User: What surface does this 63-residue minibinder cover on its target, a MYND-type domain-containing protein from Agaricomycetes?

Target: MPSSTRTACRICSLPTTHWCSLCQNAWYCSEEHYRQDWPHHREQCQGSPQSSPRLTATPSPTEAEHISTAGVLFVSDEERPRFISVKCRPPAQPLLQAYFDSPPESVVLTQGLNGEPLRFPLHIFFSPIALAKGSPINRPIYHITSGAAPKAWCGNVVALKFSGARRQAYTEAGANDLPALSAYFLSYR

Starting binder: QSPDLSDDDLDLMAGFSDQQIYDYLFGRNSPQFYKLTGSKKKVKRIIKRLAEYFREYLDAKAQ

Structure prediction before any mutation:
Amino acid sequence: MPSSTRTACRICSLPTTHWCSLCQNAWYCSEEHYRQDWPHHREQCQGSPQSSPRLTATPSPTEAEHISTAGVLFVSDEERPRFISVKCRPPAQPLLQAYFDSPPESVVLTQGLNGEPLRFPLHIFFSPIALAKGSPINRPIYHITSGAAPKAWCGNVVALKFSGARRQAYTEAGANDLPALSAYFLSYR
Amino acid sequence: QSPDLSDDDLDLMAGFSDQQIYDYLFGRNSPQFYKLTGSKKKVKRIIKRLAEYFREYLDAKAQ
């Protein structure tokens, strides 16, 4: 169904067909309002910070170009990790708004439990501000480390698995990834 | 991704200790946990937690 409505500018609510080139999830009626909102938007923008942010016009966004992959979700107030389906925009752009109040940061785990290079590196997303916001300690991480992690983890955490060392796509993360994740959390200072 | 587990596999694993479930599914990784924690007691707790989660996974898969 083609969209007959346009998403409203985040500054003035004017209908628009222009959006942030990086995340393709924020609409602005003009370059001025894009620049005005950028200090706020950049905290929520899921696009790569390596590219220059630009306001671009595009045909109405299609709904359909996502691939689902299995990930591991550590919801801070649950007792155990969950396996979830995560929609990803190829290549390797996961849609994580449902899990984070603000744009997450990420790290890539390249070494396994025994220090060996992982054939399938793990991409770990977390909130850099959860502790400062007073978010509770992440109970599933506490659970799989039996409270032995040297630093407190707060807020939700999502782990995805790359299909290879080139980090160009994801494959399914599962229960066999929990030992490497536990070791990572145990080693984090 | 593990292949589907048979009913015989599930019956066999129902009698396993937490350490045996871990070893069957994840391999023998206890030395690295000892390095990270410095404590056999902490390692046993971690293995127990991982095995408890995996038992629940096995139960859900068997339905």

Expert: It covers a largely hydrophobic, helical patch formed by target A175, L178, P179, A183 and L186. Binder helix 2 lies toward target L113 and N114, while helix 3 runs past target H143 to S146 and reaches R80. All structures and binding effects described here are computed, not measured in a laboratory. Each step makes substitutions in the best design so far, called the template.

User: Does the D4→E variant retain less affinity than the starting binder?

Expert: No, it is predicted to hold far more, and becomes the template. In the binder's N-terminal loop, D4 has no stable partner, and the longer E4 sits near target D177, a like charge. Binder K42 replaces R45 against target S146, while binder Y22 and F26 lose contacts. These changes don't explain so large a gain.

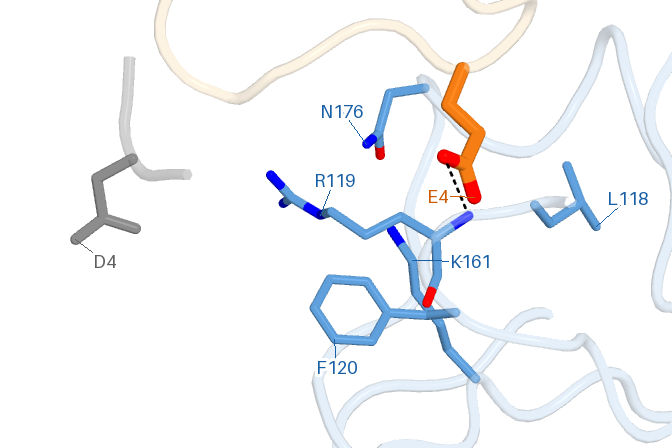
D4→E near target L118, R119 and F120, with the old binder overlaid on the new pose, the old side chain gray, the new one orange and target residues blue. The close-ups each come from a single predicted structure, whose polar contacts are dashed; the description keeps to bonds found in a majority of the models.

User: Does L10→Y improve binding?

Expert: No, it makes predicted binding worse, so L10 stays. This helix 1 leucine grazes target N176, while tyrosine finds no lasting contact. The ring may fit poorly, but the contacts say little about why.

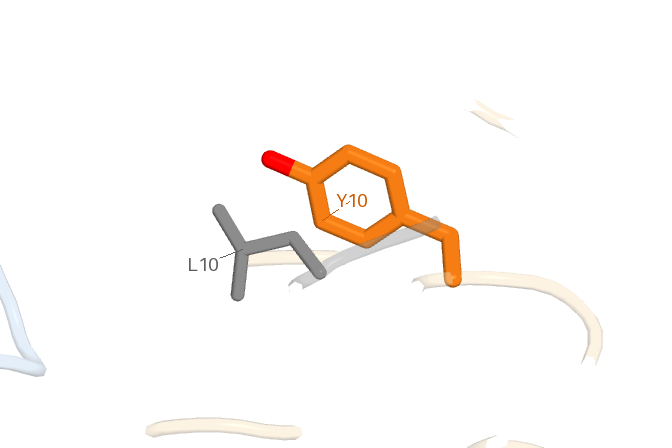
L10→Y with the old binder overlaid on the new pose and no target residue near enough to draw.

User: Describe how the N29→L variant binds compared with the template.

Expert: It is predicted to bind more tightly, and L29 is carried forward. This helix 2 position shifts from target L113 to P179, whose nonpolar ring plausibly suits leucine better than a polar amide. Elsewhere, binder R45 takes back target S146 from K42, and binder F33 loses target S182.

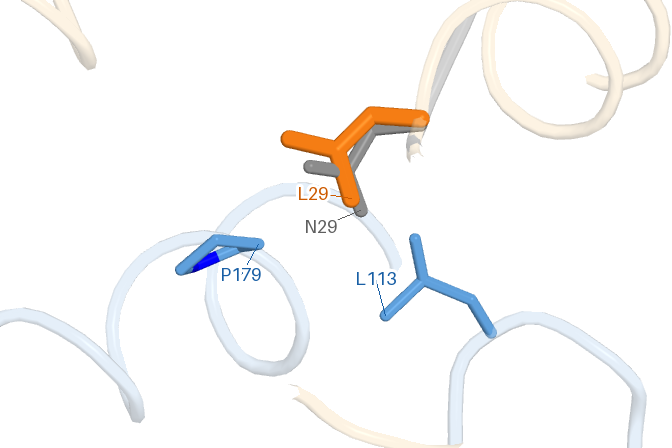
N29→L with target L113 and P179.

User: Does the Q32→H variant retain less affinity than the template?

Expert: No, its computed affinity is higher, and H32 joins the template. On helix 2, glutamine touches target L113 and hydrogen-bonds to its backbone. Histidine gives up that bond but rests against both L113 and N114, so its flat ring may cover this target loop better. Binder F33 also regains target S182.

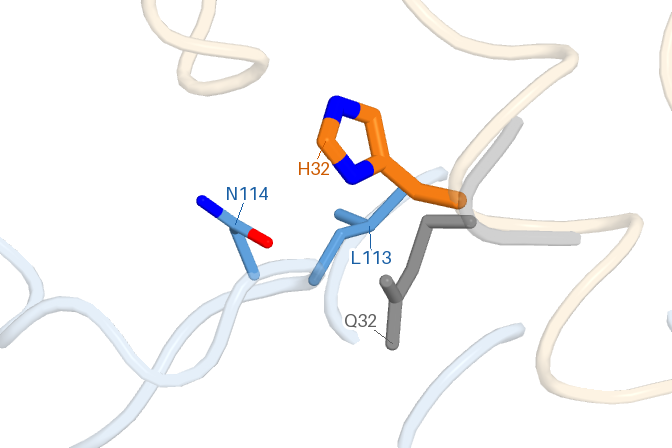
Q32→H with target L113 and N114.

User: Do F33→I and Y57→H together improve binding?

Expert: No, they make modelled binding worse, and neither is kept. On helix 2, F33 spans target L113, P179, S182, A183 and L186, whereas isoleucine reaches only L113. On helix 3, H57 keeps the tyrosine's contacts with target F83 and A175 but loses G174. Hydrogen bonds also shift elsewhere. Reduced coverage may contribute, but this step cannot assign the loss to either substitution.

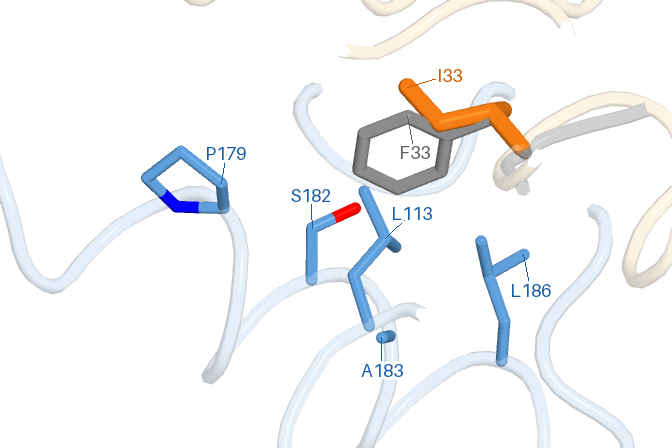
F33→I with target L113, P179, S182, A183 and L186.

User: How does the L5→M variant bind compared with the template?

Expert: It is expected to bind about as well, and L5 stays. Both loop residues lie against target N176, though methionine loses a hydrogen bond from the binder backbone to that residue. Another flexible, nonpolar side chain seems acceptable here.

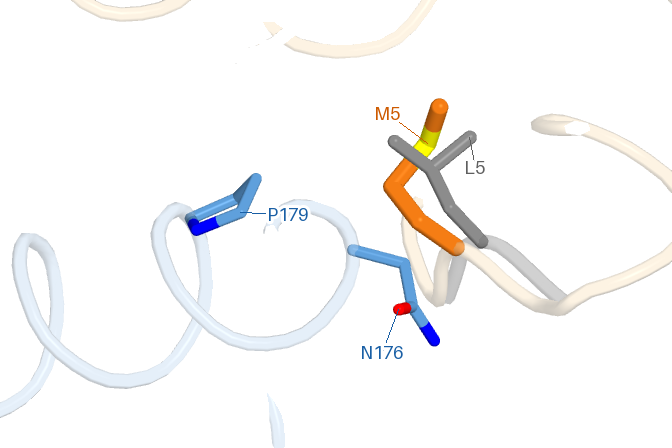
L5→M with target N176 and P179.

User: Does the F33→Y variant retain less affinity?

Expert: No, predicted affinity is about the same, and the template stands. Tyrosine keeps target L113 and L186 and hydrogen-bonds to S182, but loses P179 and A183. Binder H32 and K35 gain hydrogen bonds to target N114. The polar gains may offset the lost nonpolar contact.

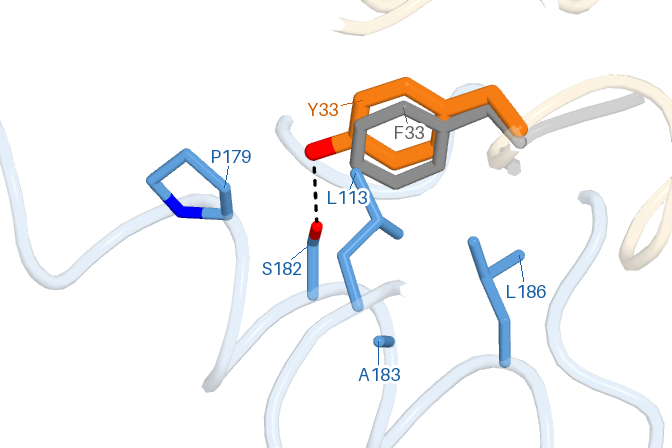
F33→Y with target L113, P179, S182, A183 and L186.

User: Does F33→L improve binding?

Expert: No, it's roughly neutral in the predictions, so F33 remains. Leucine touches only target L113, just as isoleucine does. The ring's wider reach therefore seems dispensable, and the earlier paired loss may instead reflect isoleucine's branched shape, Y57→H, or both.

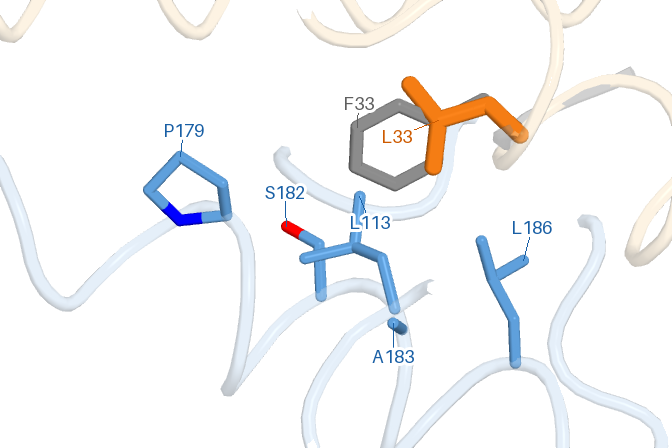
F33→L with target L113, P179, S182, A183 and L186.

User: Describe how the K35→T variant binds.

Expert: It is modelled to bind much as the template does, and is not adopted. The helix 2 lysine only brushes target N114, so threonine probably gives up little by losing that contact. Binder E4 meanwhile comes against target R119.

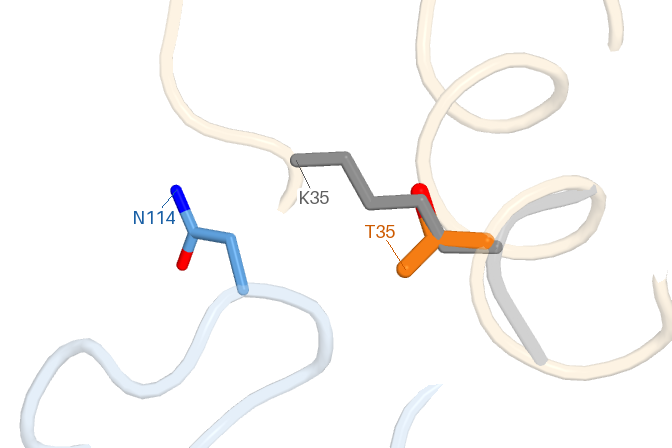
K35→T with target N114.

User: Does the L5→Y variant retain less affinity?

Expert: Yes, it is predicted to retain less, so L5 stays. Tyrosine loses both the contact and the backbone hydrogen bond with target N176. Nearby, binder P3 leaves target N114 and binder E4 leaves target L118. Since methionine loses the same hydrogen bond without clear cost, the likelier cause is a bulky ring displacing the loop.

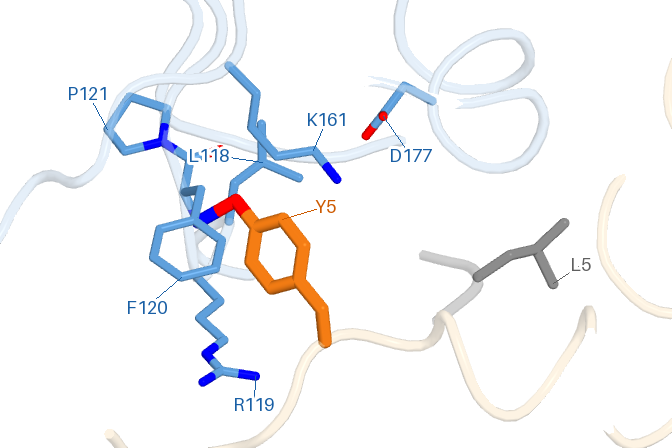
L5→Y near target L118, R119, F120 and D177, with the old binder overlaid on the new pose.

User: Does K42→S improve binding?

Expert: No, the computed effect is roughly neutral, and K42 remains. Either residue at this helix 3 position only skims target S146 and A148, which suggests that length and charge matter little here.

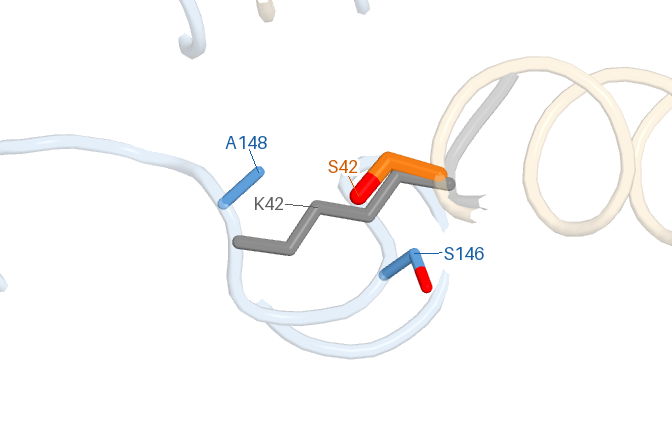
K42→S with target S146 and A148.

User: How does the Y57→F variant compare with the template?

Expert: Its predicted binding is about the same, and Y57 stays. Both rings sit against target F83, G174 and A175, so the hydroxyl appears unnecessary on this nonpolar patch.

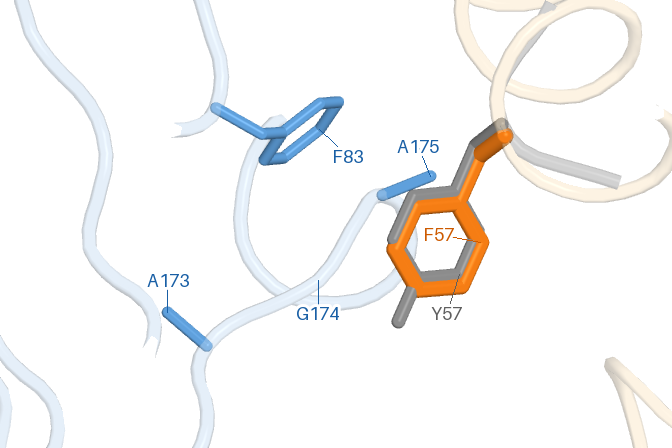
Y57→F with target F83, A173, G174 and A175.

User: Does the variant with G27→N and E56→D retain less affinity?

Expert: No, it is predicted to hold more, and both substitutions enter the template. Position 27 on helix 2 has no persistent target contact before or after. On helix 3, the shorter D56 preserves the salt bridge to target R80. Binder K42 again replaces R45 at target S146, and binder L5 loses its backbone hydrogen bond to target N176. The contacts don't explain the gain, and neither substitution can be credited alone.

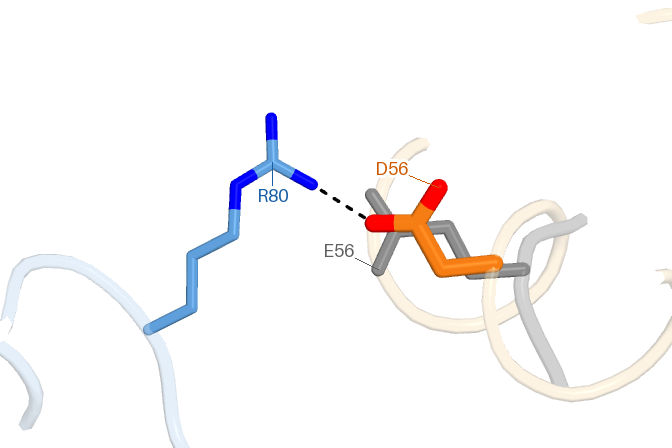
E56→D with target R80.

User: Does F33→L improve binding on this new template?

Expert: No, it is again predicted to be roughly neutral, and F33 stays. Leucine keeps target L113 while losing P179, S182, A183 and L186, further evidence that a smaller hydrophobic residue can serve here.

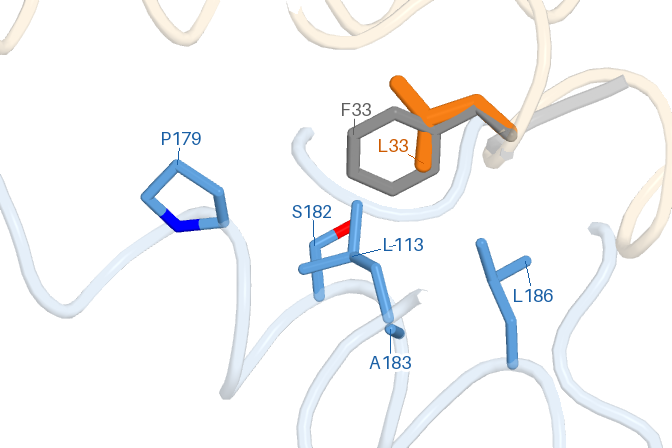
F33→L beside target L113, P179, S182, A183 and L186.

User: Describe how the L36→R variant binds.

Expert: It is expected to bind about as the template does, so L36 remains. On helix 2, arginine keeps leucine's contacts with target A183 and L186, reaches L113, and hydrogen-bonds to the L113 backbone and to S187. Its long stem probably stands in for leucine, while the new bonds may only repay the cost of drawing a charge out of water.

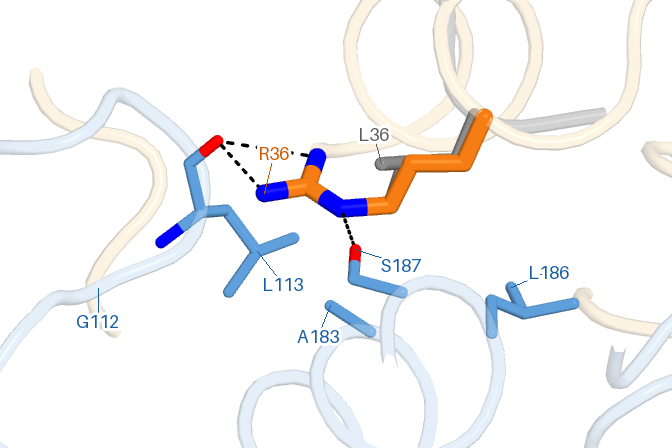
L36→R with target L113, A183, L186 and S187.

User: Does the variant with L5→W and S6→A retain less affinity?

Expert: Yes, far less in the predictions, and neither substitution is kept. Tryptophan still touches target N176 and adds a hydrogen bond to its backbone. Alanine loses serine's faint contacts with target R119 and N176, and binder P3 leaves target N114. A large ring may again disturb the loop, though the loss of serine could also matter.

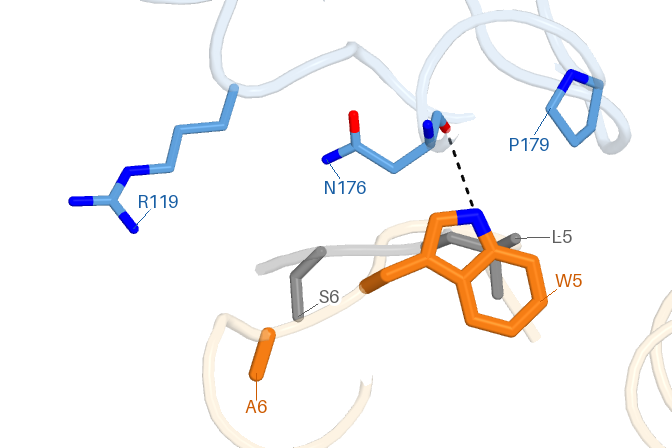
L5→W and S6→A with target R119, N176 and P179.

User: Do E4→Q and R49→Y together improve binding?

Expert: No, they make predicted binding worse, and the template stands. In this template, E4 lies against target L118 and forms a salt bridge with R119 and a hydrogen bond to its backbone. Neutral glutamine trades these for a bond to the backbone of target F120. On helix 3, Y49 keeps arginine's contact with target H143, adds I144 and bonds to the E79 backbone. Binder L5 gains contacts while F33 loses some. Losing the charge pair is a plausible cause, but the substitutions are not tested separately.

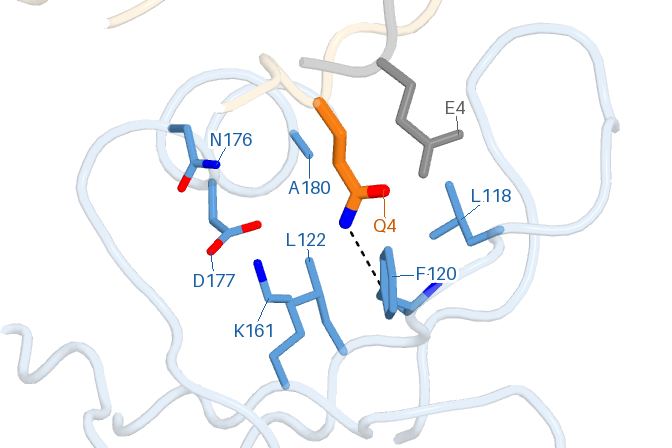
E4→Q with target L118, F120, N176 and D177.

User: Which design is best overall?

Expert: The one carrying D4→E, G27→N, N29→L, Q32→H and E56→D. It is predicted to bind far better than the start, and its interface is modelled with confidence.

Final binder: QSPELSDDDLDLMAGFSDQQIYDYLFNRLSPHFYKLTGSKKKVKRIIKRLAEYFRDYLDAKAQ

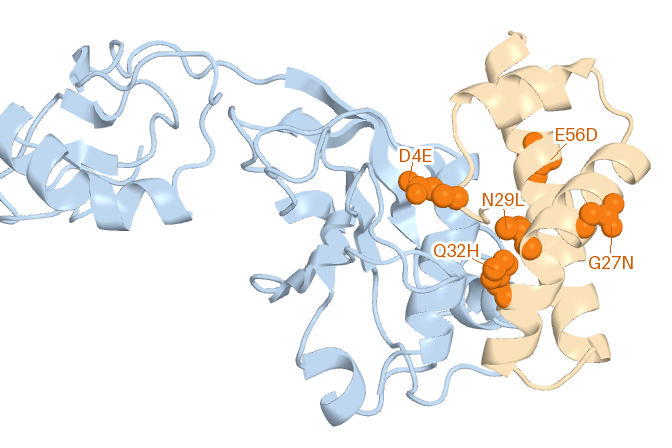
The final complex, with the target pale blue, the binder pale orange and side chains that differ from the start as orange spheres.

User: What does this target want from a binder?

Expert: The predictions favor nonpolar coverage of target P179, A183 and L186, supplied by binder L29, F33, L36 and L50, with histidine at 32 against target L113 and N114. Binder I46, Y53, F54 and Y57 extend the interface over target I144, F83 and A175, though of these only 57 is varied, and phenylalanine serves as well there. Position 33 accepts leucine or tyrosine and 36 accepts arginine, while peripheral 35 and 42 tolerate small polar residues.

At the edges, they favor glutamate at binder 4, which ends up paired with target R119, and aspartate at 56 facing target R80, tested only alongside asparagine at 27. Binder position 5 suits leucine or methionine. They argue against large aromatic rings at 5 and 10, and against the pairs F33→I with Y57→H, L5→W with S6→A, and E4→Q with R49→Y. Extra hydrogen bonds alone are no reliable sign of tighter predicted binding.